# Fitting a helical minibinder to 8-oxo-dGTP diphosphatase

How does a small protein hold a surface that is partly oily and partly charged? Covering nonpolar side chains can pay, but stripping water from a charge is costly unless a partner replaces it. That is the problem posed by this site on 8-oxo-dGTP diphosphatase from a gammaproteobacterium, which an 80-residue binder meets with its third and fourth helices.

Target sequence: MNINEKFLQVVIGIIGNSKGEFLLSTRHTKPIYNDYLEFPGGKVKSSETNEDALIRELREEITISAEEFYAMDSIVYQYDNLDVELHPYRVISYSGKPVANEEEDIIWVSKKCLEEKKILPGSVAVIYDLLS

Starting binder: MSEAEKAAEMLKELSKHMSKEDFDKLVAHVEKQLAEANKRKPLSKDEAGKKAKKTIVKFLARHGFTEALYLVLRLVLRWQ

All structures and binding effects here come from computation, not from laboratory measurement. Every mutation is in the binder, and each mutant is compared with the parent, the best design so far.

## The face of helix 4

Binder Tyr70 lies against target Ile119 and Val124 and hydrogen-bonds to the Ile119 backbone. Leu77 meets target Lys111, Leu114, Glu115 and Leu131. Will leucine in place of Tyr70, with alanine in place of Leu77, let the binder engage more strongly?

Result: No, predicted binding is weaker. Both smaller side chains only graze the target, and the hydrogen bond disappears. Either loss could be responsible.

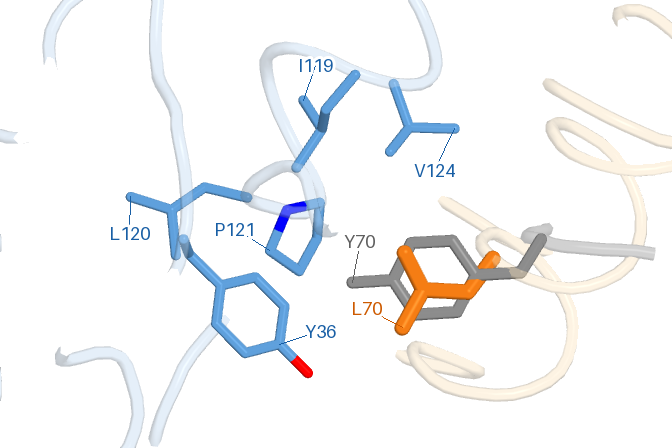
Leucine in place of Tyr70 near target Ile119 and Val124, with the old side chain gray, the new orange and target residues blue. Here and below, any dashes link polar atoms that lie close in one sampled model; only those that persist from model to model count as bonds in the text.

Lys53 on helix 3 brushes target Tyr128, while Leu73 rests on target Val124 and Ile127. We need a binder at least as good as the parent. Does methionine in place of Lys53, with phenylalanine in place of Leu73, clear that bar?

Result: Yes, it is predicted to surpass it, and becomes the parent. Met53 stays marginal, but Phe73 also reaches target Leu114 and Ile119. Fuller coverage of this nonpolar patch is a plausible reason, though neither mutation is tested alone.

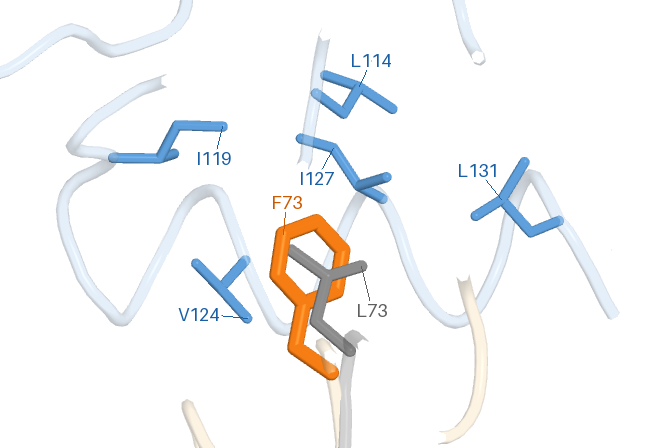
Phenylalanine in place of Leu73 beside target Leu114, Ile119, Val124 and Ile127.

## Helix 3 and neighbouring contacts

Binder Lys58 has no lasting contact with the target. What consequence does arginine in its place have?

Result: Predicted binding becomes stronger, and this mutant is the new parent. Arg58 lies on target Ile75 and forms a salt bridge with Asp129. The charge is unchanged, so arginine's reach and broad hydrogen-bonding tip probably make the difference.

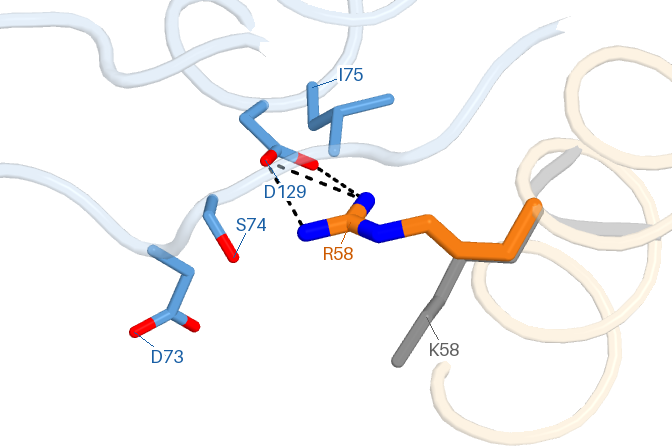
Arginine in place of Lys58 near target Ile75 and Asp129.

Arg58 now holds target Ile75 and Asp129, and binder Leu77 sits on target Leu114 and Glu115. Does phenylalanine in place of each leave binding unchanged?

Result: No, predicted binding falls sharply. Both rings keep the same neighbours, but Phe58 offers Asp129 no polar partner, and binder Lys54 gaining a bridge to that aspartate brings no rescue. Phe77 may also fit poorly.

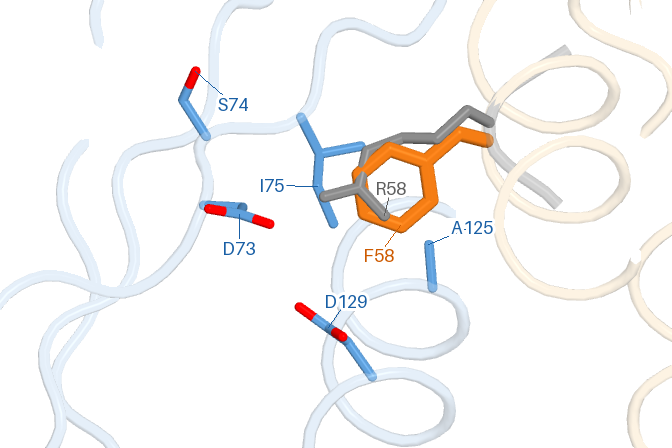
Phenylalanine in place of Arg58 near target Ile75 and Asp129.

Binder Met53 skims target Tyr128, and Thr66 on helix 4 touches target Tyr79. Will arginine in place of Met53, with proline in place of Thr66, strengthen engagement?

Result: No, the model binds less strongly. Arg53 hydrogen-bonds to Tyr128, but Pro66 leaves Tyr79 and scarcely reaches target Pro121. Lost packing or proline's constrained backbone may outweigh the new bond.

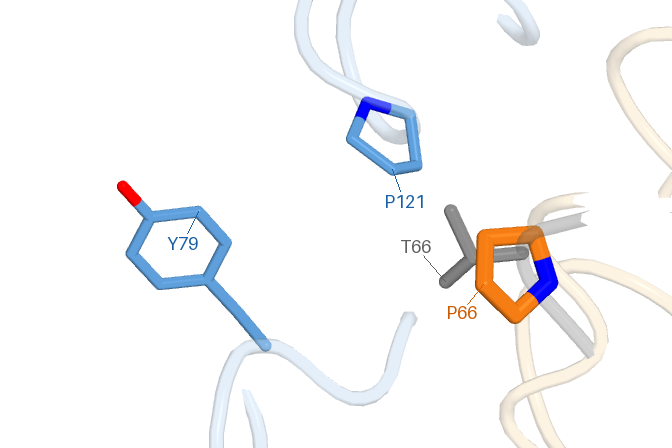
Proline in place of Thr66 near target Tyr79 and Pro121.

Binder Phe73 covers target Leu114, Ile119, Val124 and Ile127, and binder Val76 meets target Tyr128. Is a mutant with glutamate in place of Phe73 and tryptophan in place of Val76 at least the parent's equal?

Result: No, it is predicted to fall far short. Trp76 adds target Ile127 and Leu131, but Glu73 keeps only Val124. A carboxylate in oily surroundings is the likely liability, and it could mask any benefit from tryptophan.

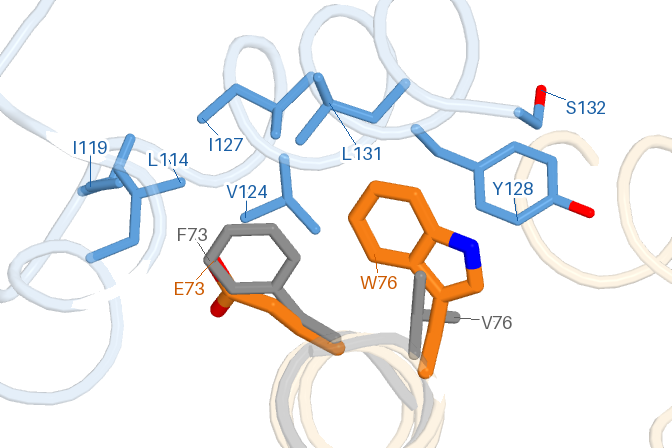
Glutamate in place of Phe73 and tryptophan in place of Val76, near target Val124, Ile127, Tyr128 and Leu131.

Return to binder Arg58, on target Ile75 and Asp129, and Leu77, on target Leu114 and Glu115. What follows from alanine in place of both?

Result: Predicted binding becomes much weaker. Ala58 loses both partners and Ala77 retains only Glu115. Methyl groups seem too short here, though we cannot divide the cost between them.

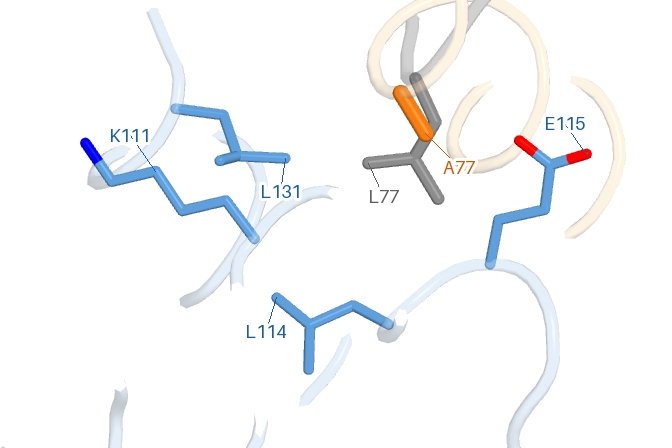
Alanine in place of Leu77 near target Leu114 and Glu115.

## Around the target's acidic residues

Binder Arg74 on helix 4 only grazes target Glu115. Does lysine in its place leave binding unchanged?

Result: Yes, essentially unchanged in the prediction, so the parent stays. Lys74 settles against Glu115 without a salt bridge, a contact that apparently adds little.

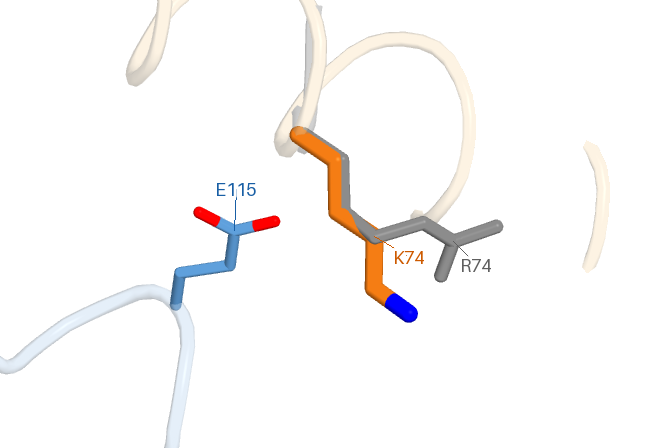
Lysine in place of Arg74 beside target Glu115.

Binder Arg58 engages target Ile75 and Asp129, while Thr66 touches target Tyr79. Will tyrosine in place of Arg58, with asparagine in place of Thr66, give a firmer hold?

Result: No, the computed hold is about as strong, and neither mutation is kept. Asn66 meets target Pro121, while Tyr58 packs against both of arginine's partners and hydrogen-bonds to Asp129. Its hydroxyl, which phenylalanine lacks, may stand in for the salt bridge, although the accompanying mutations cloud that comparison.

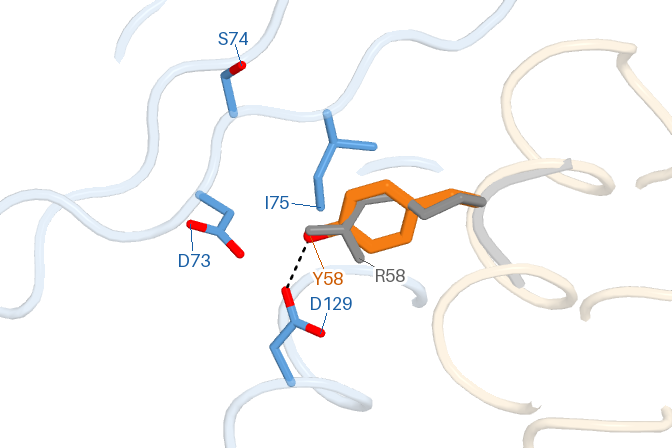
Tyrosine in place of Arg58 near target Ile75 and Asp129.

Consider again binder Arg74, at the fringe of target Glu115. Does glutamine in its place meet the parent's standard?

Result: Yes, it is predicted to match the parent, which we retain. Gln74 is just as loosely engaged, suggesting that this position needs no positive charge.

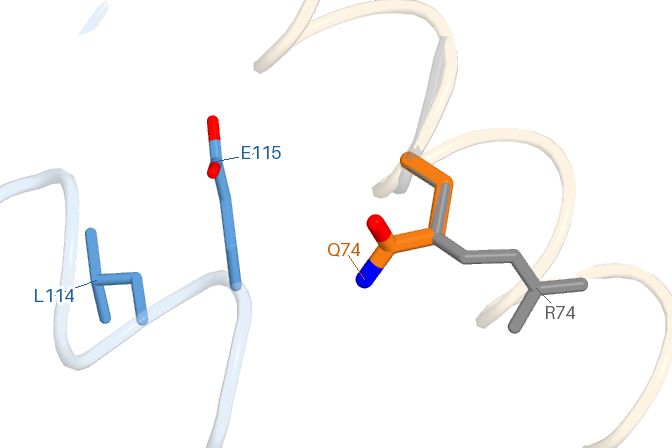
Glutamine in place of Arg74 near target Leu114 and Glu115.

Binder Met53 brushes target Tyr128, and Arg58 spans target Ile75 and Asp129. What do aspartate in place of Met53 and glutamate in place of Arg58 do to binding?

Result: It is predicted to weaken greatly. Asp53 remains peripheral, while Glu58 loses both partners. Repulsion from target Asp73 and Asp129 is a reasonable explanation, and either new acid could contribute.

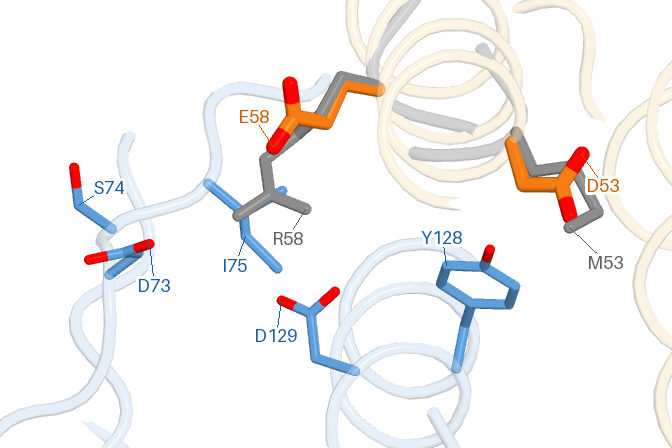
Glutamate in place of Arg58 and aspartate in place of Met53, near target Asp73, Ile75, Tyr128 and Asp129.

Close to Arg58 and its bridge to target Asp129, binder Ala61 touches target Tyr77 and makes a backbone hydrogen bond with target Gln78. Is binding unchanged by lysine in place of Arg58 and histidine in place of Ala61?

Result: No, predicted binding drops steeply. Lys58 again finds no steady partner. His61 contacts target Tyr77, Pro121, Gly122 and Ala125 and bonds to the Gly122 backbone, but no longer to Gln78. Giving up arginine probably explains some of the drop, and burying a polar ring may add to it.

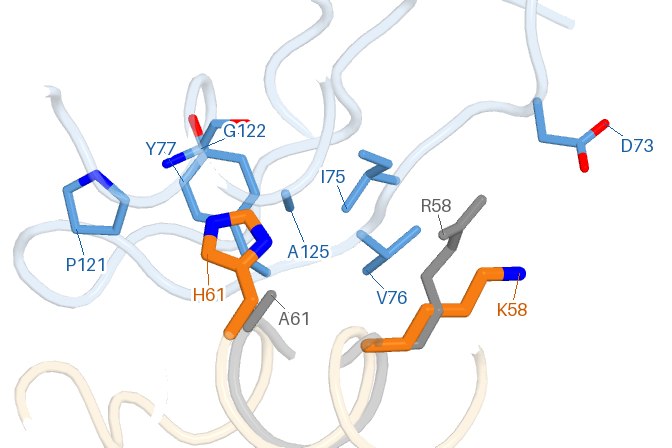
Histidine in place of Ala61 and lysine in place of Arg58, near target Ile75, Tyr77, Pro121 and Gly122.

## Packing along both helices

Binder Ala61 meets target Tyr77 and Gln78, and binder Val76 meets target Tyr128. Will leucine in place of Ala61, with phenylalanine in place of Val76, strengthen engagement?

Result: Yes, predicted binding is stronger, and we carry both forward. Leu61 contacts target Tyr77, Pro121 and Gly122, while Phe76 spreads over target Tyr128, Leu131 and Ser132. Together, the larger nonpolar surfaces seem to outweigh the backbone hydrogen bonds lost at binder positions 61 and 62.

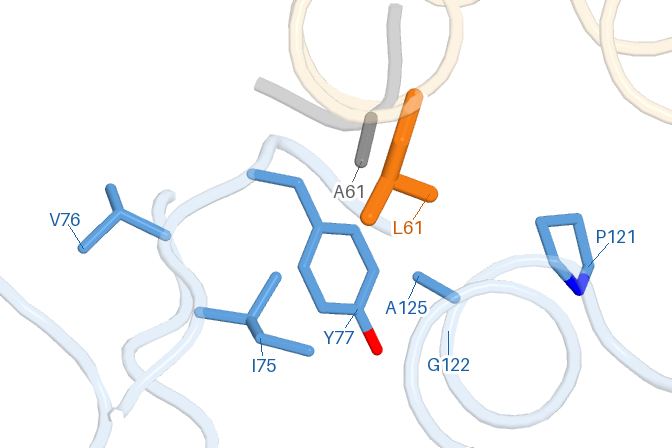
Leucine in place of Ala61 near target Tyr77, Pro121 and Gly122.

Binder Val57 rests on target Ala125 and Tyr128, and Phe76 on target Tyr128, Leu131 and Ser132. Does phenylalanine in place of Val57, with methionine in place of Phe76, at least equal the parent?

Result: No, it falls well short in the prediction. Phe57 adds target Val124, but Met76 loses Ser132, and binder Lys54, Arg58 and Leu61 each give up a contact. Those losses along helix 3 suggest that the ring wedges it away.

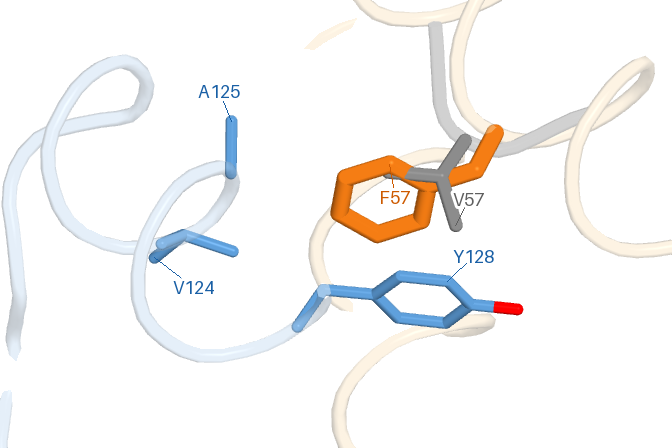
Phenylalanine in place of Val57 near target Val124, Ala125 and Tyr128.

In this parent, Phe73 sits on target Val124 and Ile127, and Arg78 forms a salt bridge with target Glu115. What happens with lysine in place of Phe73 and methionine in place of Arg78?

Result: Computed binding becomes far weaker. Lys73 hydrogen-bonds to the target backbone at Leu114, Glu115 and Lys117 but leaves Ile127, and Met78 hardly reaches Glu115. The new bonds apparently cannot repay the lost ring and salt bridge.

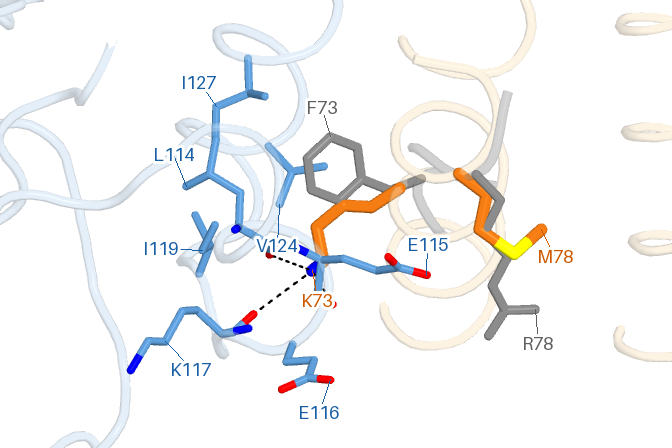
Lysine in place of Phe73 and methionine in place of Arg78, near target Leu114, Glu115, Lys117 and Val124.

Binder Leu61 contacts target Tyr77, Pro121 and Gly122, and Phe76 covers target Tyr128, Leu131 and Ser132. Do glutamine in place of Leu61 and valine in place of Phe76 leave binding as it is?

Result: No, predicted binding goes down a long way. Gln61 trades Gly122 for target Ala125 and bonds to the Pro121 backbone, while the binder's Val76 keeps only Tyr128. Reduced nonpolar coverage is the likely cause.

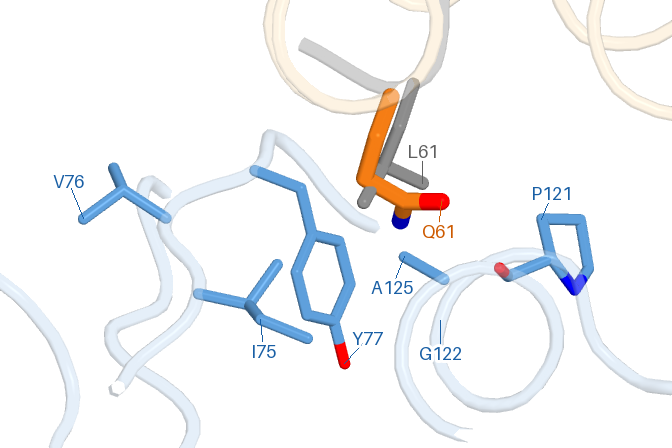
Glutamine in place of Leu61 near target Tyr77, Pro121 and Ala125.

Binder Arg62 now only skims target Val76, Tyr77 and Gln78. Will phenylalanine in its place make the binder engage more strongly?

Result: No, about as strongly by prediction, so the parent stands. Phe62 leans on target Val76, a contact that seems to bring no net gain.

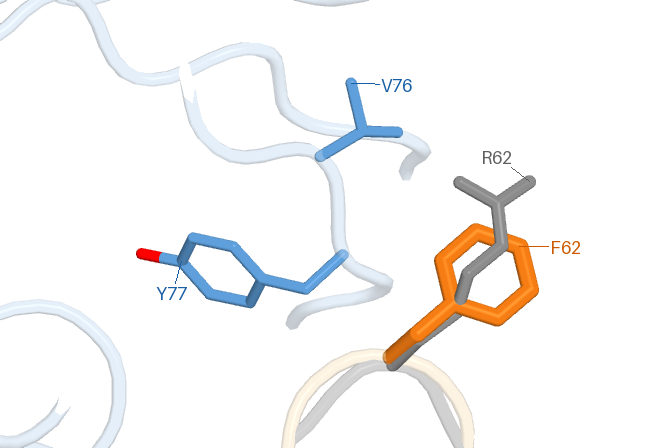
Phenylalanine in place of Arg62 near target Val76 and Tyr77.

## What the site asks of a binder

The best design carries Met53, Arg58, Leu61, Phe73 and Phe76. It is predicted to bind far better than the starting binder, with a confidently modelled interface.

Final binder: MSEAEKAAEMLKELSKHMSKEDFDKLVAHVEKQLAEANKRKPLSKDEAGKKAMKTIVRFLLRHGFTEALYLVFRLFLRWQ

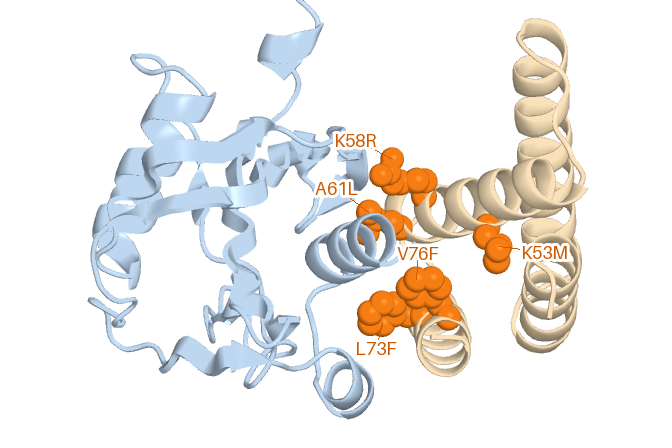
The final complex, with the target pale blue, the binder pale orange and side chains that differ from the start as orange spheres.

The predictions favor a nonpolar core: phenylalanine at binder position 73 over target Val124 and Ile127, phenylalanine at 76 over target Tyr128 and Leu131, and leucine at 61 against target Tyr77 and Pro121. They also favor keeping the binder's compact Val57, its Leu77, and Tyr70 with its hydrogen bond to the target backbone. Most of this evidence comes from paired mutations, so individual contributions remain uncertain.

The clearest single preference is arginine over lysine at binder position 58, packing on target Ile75 and pairing with Asp129; tyrosine may also serve. Binder Lys54 and Arg78 supply further salt bridges, to target Asp73 and Glu115, while positions 62 and 74 tolerate the replacements tried.

The predictions argue against charge at binder position 73, polar side chains at 61, bulk at 57, alanine at 77, and an acid or a purely nonpolar group at 58. On this surface, a new hydrogen bond appears to be a poor trade for lost nonpolar packing.